The target is a DUF3297 family protein from Bosea.

Target sequence: MTETLPDRLSSNPNSPFYNEELLAKDIGVRFKGAEKTNVEEYCVSEGWVRLTAGNAKDRHGNPMTIKLKGTVEPYFRKAD

Starting nanobody, numbered sequentially along its chain: QVQLVESGGGLVQAGGSLRLSCAASGIFLDYYTLAWYRQDPGKQRALVARISGRGRTYYDDSVKGRFTISRDNAKNTVHLQMNSLKPEDTAVYYCNAVRPLGYLSYWGQGTQVTVSS

Predicted complex (target, then binder):
Amino acid sequence: MTETLPDRLSSNPNSPFYNEELLAKDIGVRFKGAEKTNVEEYCVSEGWVRLTAGNAKDRHGNPMTIKLKGTVEPYFRKAD
Amino acid sequence: QVQLVESGGGLVQAGGSLRLSCAASGIFLDYYTLAWYRQDPGKQRALVARISGRGRTYYDDSVKGRFTISRDNAKNTVHLQMNSLKPEDTAVYYCNAVRPLGYLSYWGQGTQVTVSS
């Protein structure tokens, strides 16, 4: 009954870590203890988040991203 | 800075078609779940159609087979093709974009669709 979030999850539709069912449930991400928005992907065990950076796209047409190292805590957002 | 702008609404006779468009600026829609909602006077906004980042679609039962949601990440747009329109489809239609990782939600200003008998 209890759902858990995976170690690694991506909202990039081309990623093997994309998960349609989980992404439909609105997932919050805390990074270094603070809420983080604009998250493309996270990994808890390796300790990083990947964020969309600016308004640029790379040579493959994907939004530019940066990876930040630190403690990651994903969680399911509670509906009110 | 971030804007979603709907267009394509208007007056149409029953049985007709409209194509709604929503253009985004200030964000790239690529990683967003996109949706169209409608609002009847005095009522809450109701989901009409949703499309995931991978293109999986969901429709309200009242519009299945008549409406098609689509996305064009290269043009940074989402669309709603509305066919076989009925007077009960009359409403203000809103574009919505939601970031599934890290909560972030944006709404457009709405576009009026009016279907006459």

All structures and outcomes here are computed rather than measured, with each effect judged by comparing predicted interfaces.

## Candidate 1

Do G to A at position 26 and G to V at position 53 together help or harm binding?

Result: Neither, really, in the prediction, and the starting design stays. Binder position 26, in CDR1, only grazes target N55 either way. In CDR2, V53 trades glycine's backbone hydrogen bond to target Y18 for packing against target P13 and Y18. Contacts lost by binder F28 and R54 may offset that packing.

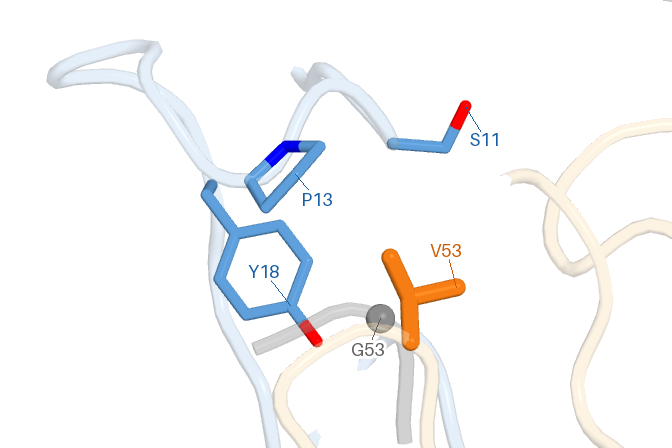
G to V at position 53 near target S11, P13 and Y18, with the old side chain gray, the new one orange and target residues blue. Dashes in these pictures mark polar contacts in a single prediction; some don't hold up in repeat predictions, and the text doesn't count them.

## Candidate 2

How does R to L at position 54 change binding?

Result: It erodes predicted binding. Binder R54, in CDR2, hydrogen bonds to the backbone of target P13 and S15, while its own backbone bonds to target Y18. Leucine still rests against P13 and Y18 but loses these bonds, suggesting that nonpolar contact alone is insufficient here.

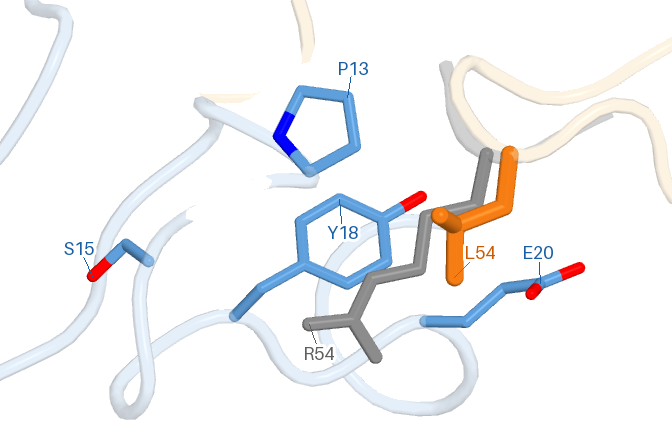
R to L at position 54, with target P13, S15 and Y18.

## Candidate 3

Is G to V at position 102 likely to harm binding?

Result: Yes, it is predicted to be harmful. Binder G102, in CDR3, shares a backbone hydrogen bond with target I27. Valine loses it and leans on target V39, while binder R99 and L101 shift their contacts. Adding a branched side chain probably disturbs how the loop sits.

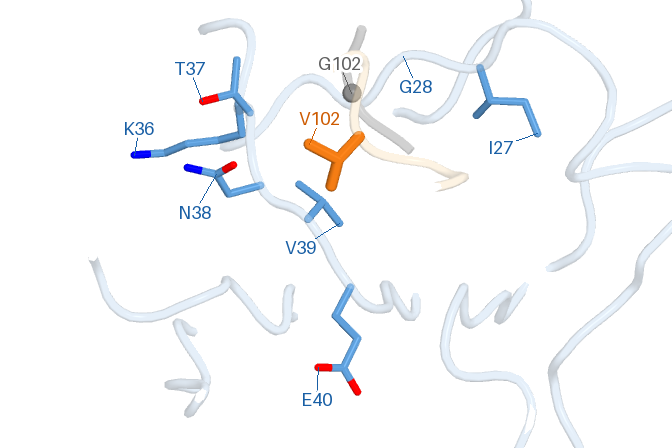
G to V at position 102, with target I27, T37 and V39.

## Candidate 4

With L to I at position 101, does the nanobody bind less well than the best design so far?

Result: No, it is predicted to bind better, and I101 is carried forward. This CDR3 residue occupies a largely hydrophobic patch. Isoleucine keeps leucine's contacts with target L9, S10, L23 and V39 but drops S11, I27 and Y42. Its shape may fit better, though the contacts alone do not explain the gain.

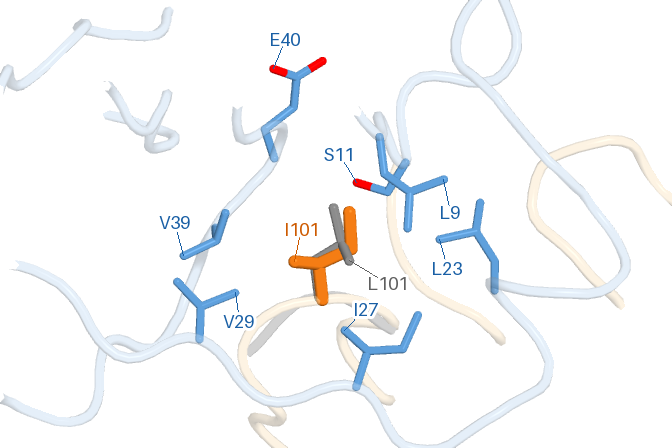
L to I at position 101, with target L9, L23, I27 and V39.

## Candidate 5

Does P to I at position 100 make a poorer binder than the best design so far?

Result: Yes, a poorer one in the model. Binder P100 lies against target S11 and L23, whereas isoleucine meets Y18, L22 and L23. Binder I101 exchanges target L23 for Y42, and binder R54 and R99 each lose a hydrogen bond. Proline's rigid ring may help position CDR3.

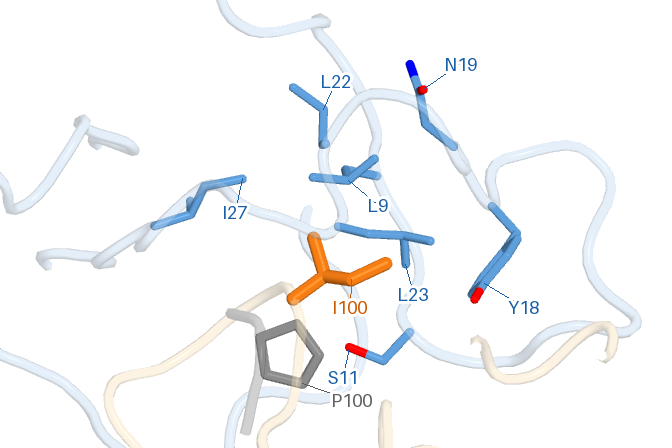
P to I at position 100, with target S11, Y18, L22 and L23.

## Candidate 6

Do D to S at position 30 and Y to R at position 103 together help or harm binding?

Result: Neither, by prediction, so the pair is not kept. In CDR1, serine gives up aspartate's salt bridge to target K57 and contact with P63. In CDR3, arginine replaces tyrosine's packing against target R77 with a salt bridge to target D26, and binder L104 gains a backbone bond to target T37. Gains and losses may cancel.

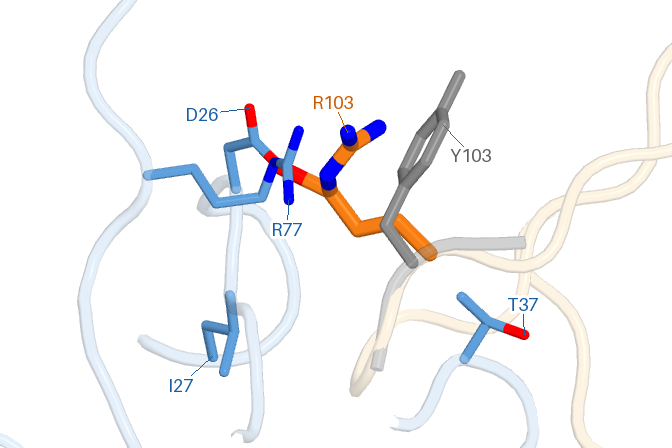
Y to R at position 103, with target D26, T37 and R77.

## Candidate 7

How do G to P at position 53 and Y to G at position 103 together change binding?

Result: They boost predicted binding greatly, and both are carried forward. Binder P53 settles against target Y18, which glycine only brushed in the best design so far. Binder G103 gives up tyrosine's packing against target R77, but new backbone hydrogen bonds join binder I101 to target V39 and binder L104 to target T37. Binder R54 loses its bond to target S15.

Proline may stiffen CDR2 while glycine lets the CDR3 backbone approach the target, but neither mutation can be credited alone.

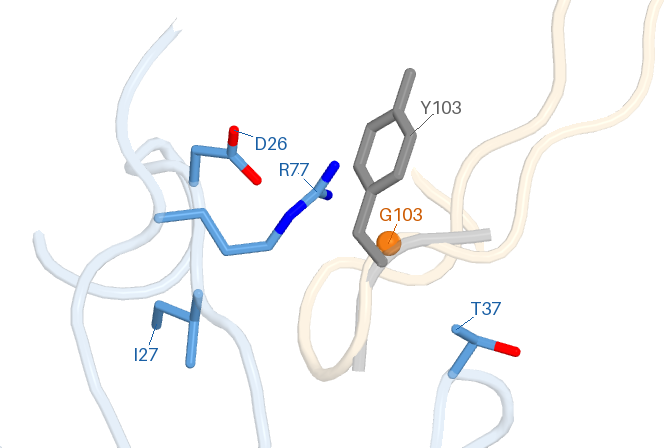
Y to G at position 103, with target I27, T37 and R77.

## Candidate 8

Is Y to H at position 31 likely to harm binding?

Result: No, it is predicted to be beneficial, and H31 is carried forward. The smaller CDR1 ring keeps tyrosine's packing partners, adds target N62, and hydrogen bonds to target E40 instead of N12. Binder R99 exchanges bonds to target N38 and T52 for bonds to S11 and the V39 backbone, plus a salt bridge with E40. Better polar pairing around that acidic residue may explain the gain.

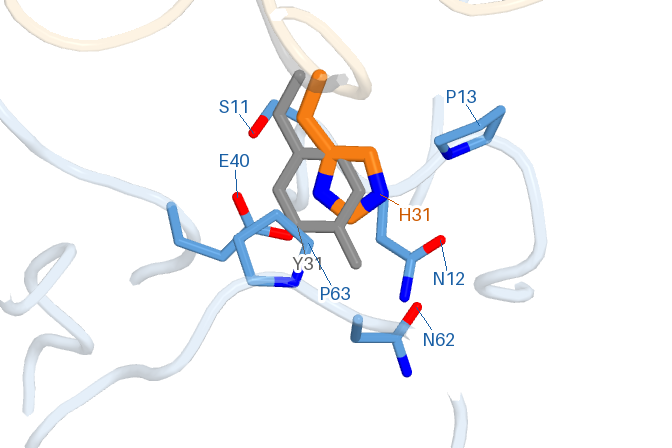
Y to H at position 31, with target N12, E40 and N62.

## Candidate 9

With D to Y at position 30, does the nanobody bind less well than the best design so far?

Result: Yes, less well, as modelled. Tyrosine loses the salt bridge to target K57 and hydrogen bonds to target E40 and T52. Binder H31 loses its bond to E40 and its packing against target N12 and P13. Since candidate 6 lost the same salt bridge without a net cost, displacement of H31 seems the likelier cause.

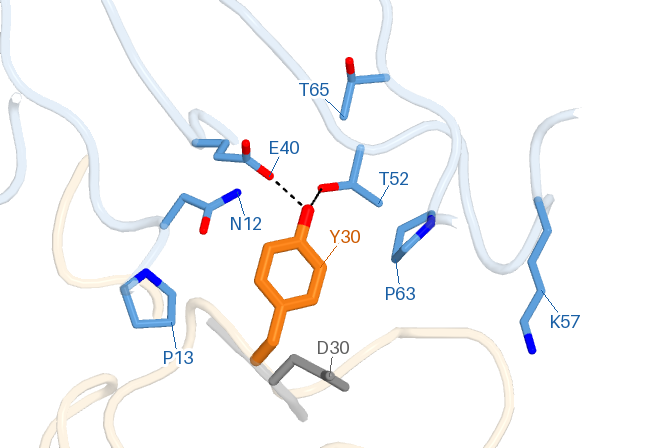
D to Y at position 30, with target E40, T52 and K57.

## Candidate 10

Do G to I at position 102 and G to P at position 103 make a poorer binder than the best design so far?

Result: Yes, a far poorer one by prediction. Binder I102 keeps the backbone bond to target I27 and adds packing, including against V29 and V39, while binder P103 meets target R77. However, the backbone bonds from binder I101 and L104 to target V39 and T37 disappear. A bulkier, stiffer loop may be unable to align them, though the two mutations' effects cannot be separated.

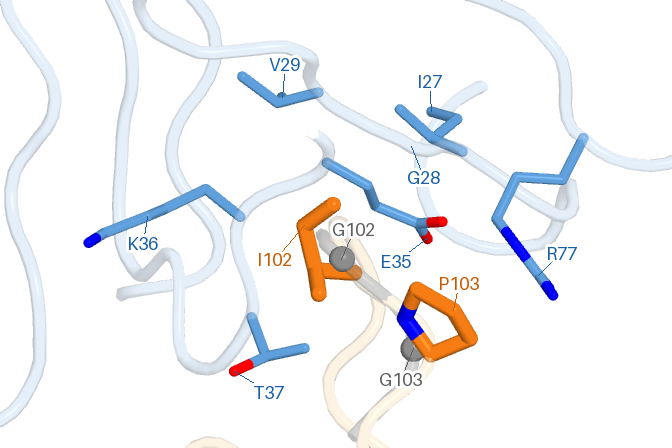
G to I at position 102 and G to P at position 103, with target I27, V29, T37 and R77.

## Candidate 11

Does R to D at position 54 help or harm binding?

Result: It harms predicted binding. Aspartate retains the contacts with target Y18, loses those with P13, and puts a negative charge near target E20. Repulsion may contribute, but neutral leucine also fared worse, so the lost hydrogen bond to the P13 backbone is a plausible shared cause.

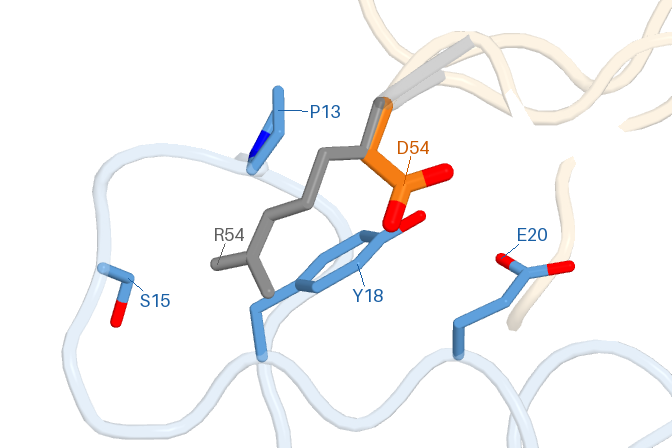
R to D at position 54, with target P13, Y18 and E20.

## Candidate 12

How do Y to I at position 58 and R to S at position 99 together change binding?

Result: They sharply erode predicted binding. Binder position 58 has no lasting target contact either way. The short, neutral S99 loses arginine's salt bridge to target E40 and hydrogen bonds to target S11 and V39, although binder Y32 gains a bond to target N38. Losing R99 is the likelier cause, but it is not tested alone.

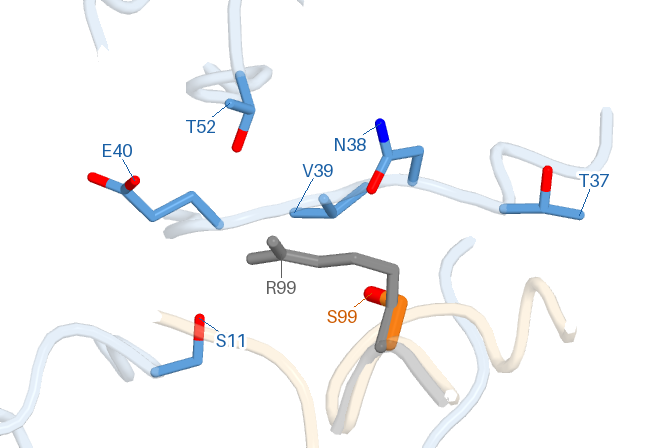
R to S at position 99, with target S11, V39 and E40.

## Candidate 13

Is Y to N at position 58 likely to harm binding?

Result: No, it is predicted to be neutral, and Y58 stays. Neither residue at this CDR2 position steadily engages the target. That tolerance supports, without proving, the idea that position 99 drove the previous loss.

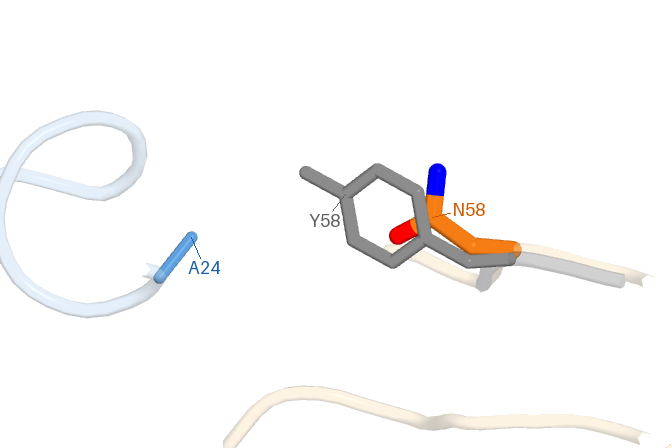
Y to N at position 58, with target A24.

## Candidate 14

With R to N at position 56 and R to K at position 99, does the nanobody bind less well than the best design so far?

Result: No, it is expected to bind about as well, and both arginines stay. Binder N56 maintains contact with target E20 and adds a hydrogen bond to it. Binder K99 bonds to target T52 instead of S11 and V39 but preserves the salt bridge with E40. A long, positive side chain may be the main requirement at position 99.

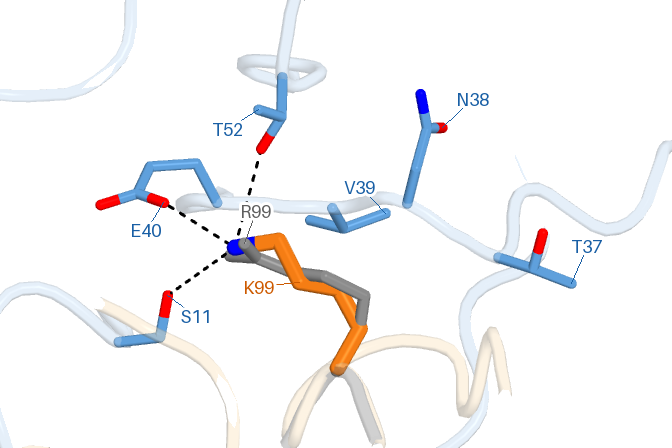
R to K at position 99, with target N38, E40 and T52.

## Candidate 15

Does L to M at position 104 make a poorer binder than the best design so far?

Result: No, an equivalent one in the model, so L104 stays. Both CDR3 residues lie against target T37 and N38 and share a backbone hydrogen bond with T37. Similarly sized nonpolar side chains appear to serve equally well.

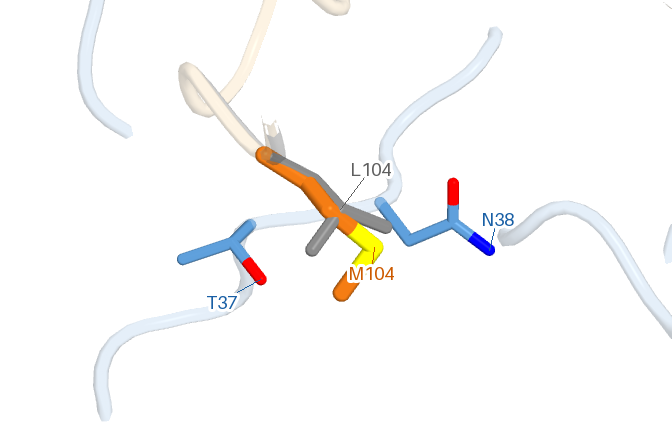
L to M at position 104, with target T37 and N38.

## Candidate 16

Do H to K at position 31 and R to K at position 54 together help or harm binding?

Result: They harm predicted binding severely. Before the change, binder H31 hydrogen bonds to target E40, and binder R54 to target P13 and Y18. The variant cannot be placed reliably on the target, so its contacts offer no explanation. Lysine lacks the flat, hydrogen-bonding groups of histidine and arginine, which may matter, but either mutation or both could be responsible.

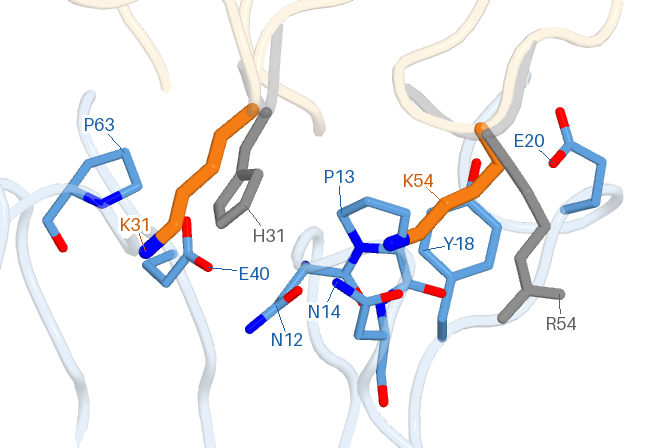
H to K at position 31 and R to K at position 54, laid onto the earlier design's pose, with target P13, Y18 and E40.

## Candidate 17

How does G to L at position 26 change binding?

Result: It leaves predicted binding about as is, and G26 stays. Like glycine and alanine, leucine only skims target N55, suggesting that this binder position is too peripheral for added bulk to help.

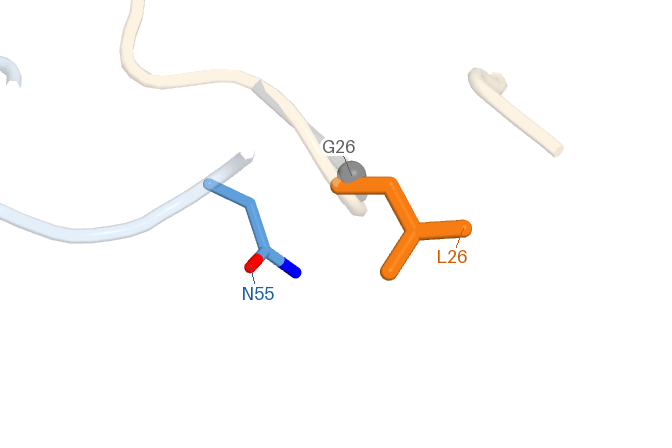
G to L at position 26, with target N55.

## Candidate 18

Is R to I at position 56 likely to harm binding?

Result: No, the computed effect is neutral, and R56 stays. Both side chains rest against target E20 without a salt bridge, so positive charge seems dispensable at this CDR2 position.

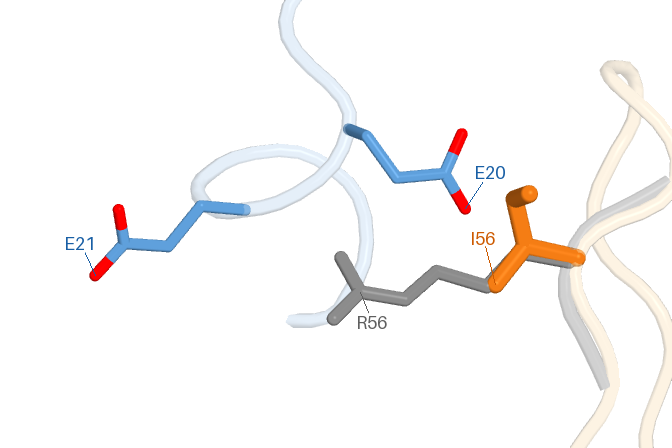
R to I at position 56, with target E20 and E21.

## What the predictions favor

The best design overall is candidate 8, predicted to bind far better than the start. It carries Y to H at position 31, G to P at position 53, L to I at position 101 and Y to G at position 103.

Final sequence: QVQLVESGGGLVQAGGSLRLSCAASGIFLDHYTLAWYRQDPGKQRALVARISPRGRTYYDDSVKGRFTISRDNAKNTVHLQMNSLKPEDTAVYYCNAVRPIGGLSYWGQGTQVTVSS

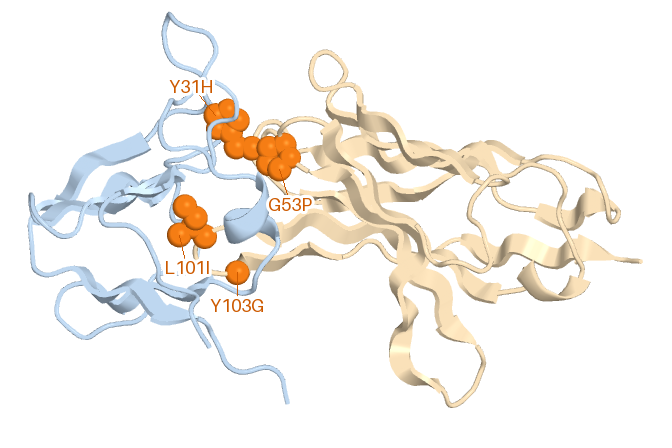
The whole final complex, with the target pale blue, the binder pale orange and side chains that differ from the start as orange spheres.

The predictions favor a CDR3 that combines hydrophobic fit with backbone pairing. Binder P100 and I101 cover the patch around target L9, L23 and V39. Glycines at binder positions 102 and 103 appear to let the loop bond to the backbone of target I27, T37 and V39, and position 104 accepts leucine or methionine.

Around target E40, they favor histidine at binder position 31 and a long, positive side chain at 99, with binder D30 nearby pairing with target K57. Against target P13 and Y18, they favor binder R54 alongside P53, whose benefit is seen only together with G103. Binder positions 26, 56 and 58 tolerate change without predicted gain.

The predictions argue against branched side chains at binder positions 100 and 102, a bulky ring at 30, and a nonpolar or acidic residue at 54. On the evidence of paired mutations only, they also argue against serine at 99, proline at 103, and lysines at both 31 and 54. Extra packing is best avoided when it costs CDR3 its backbone hydrogen bonds.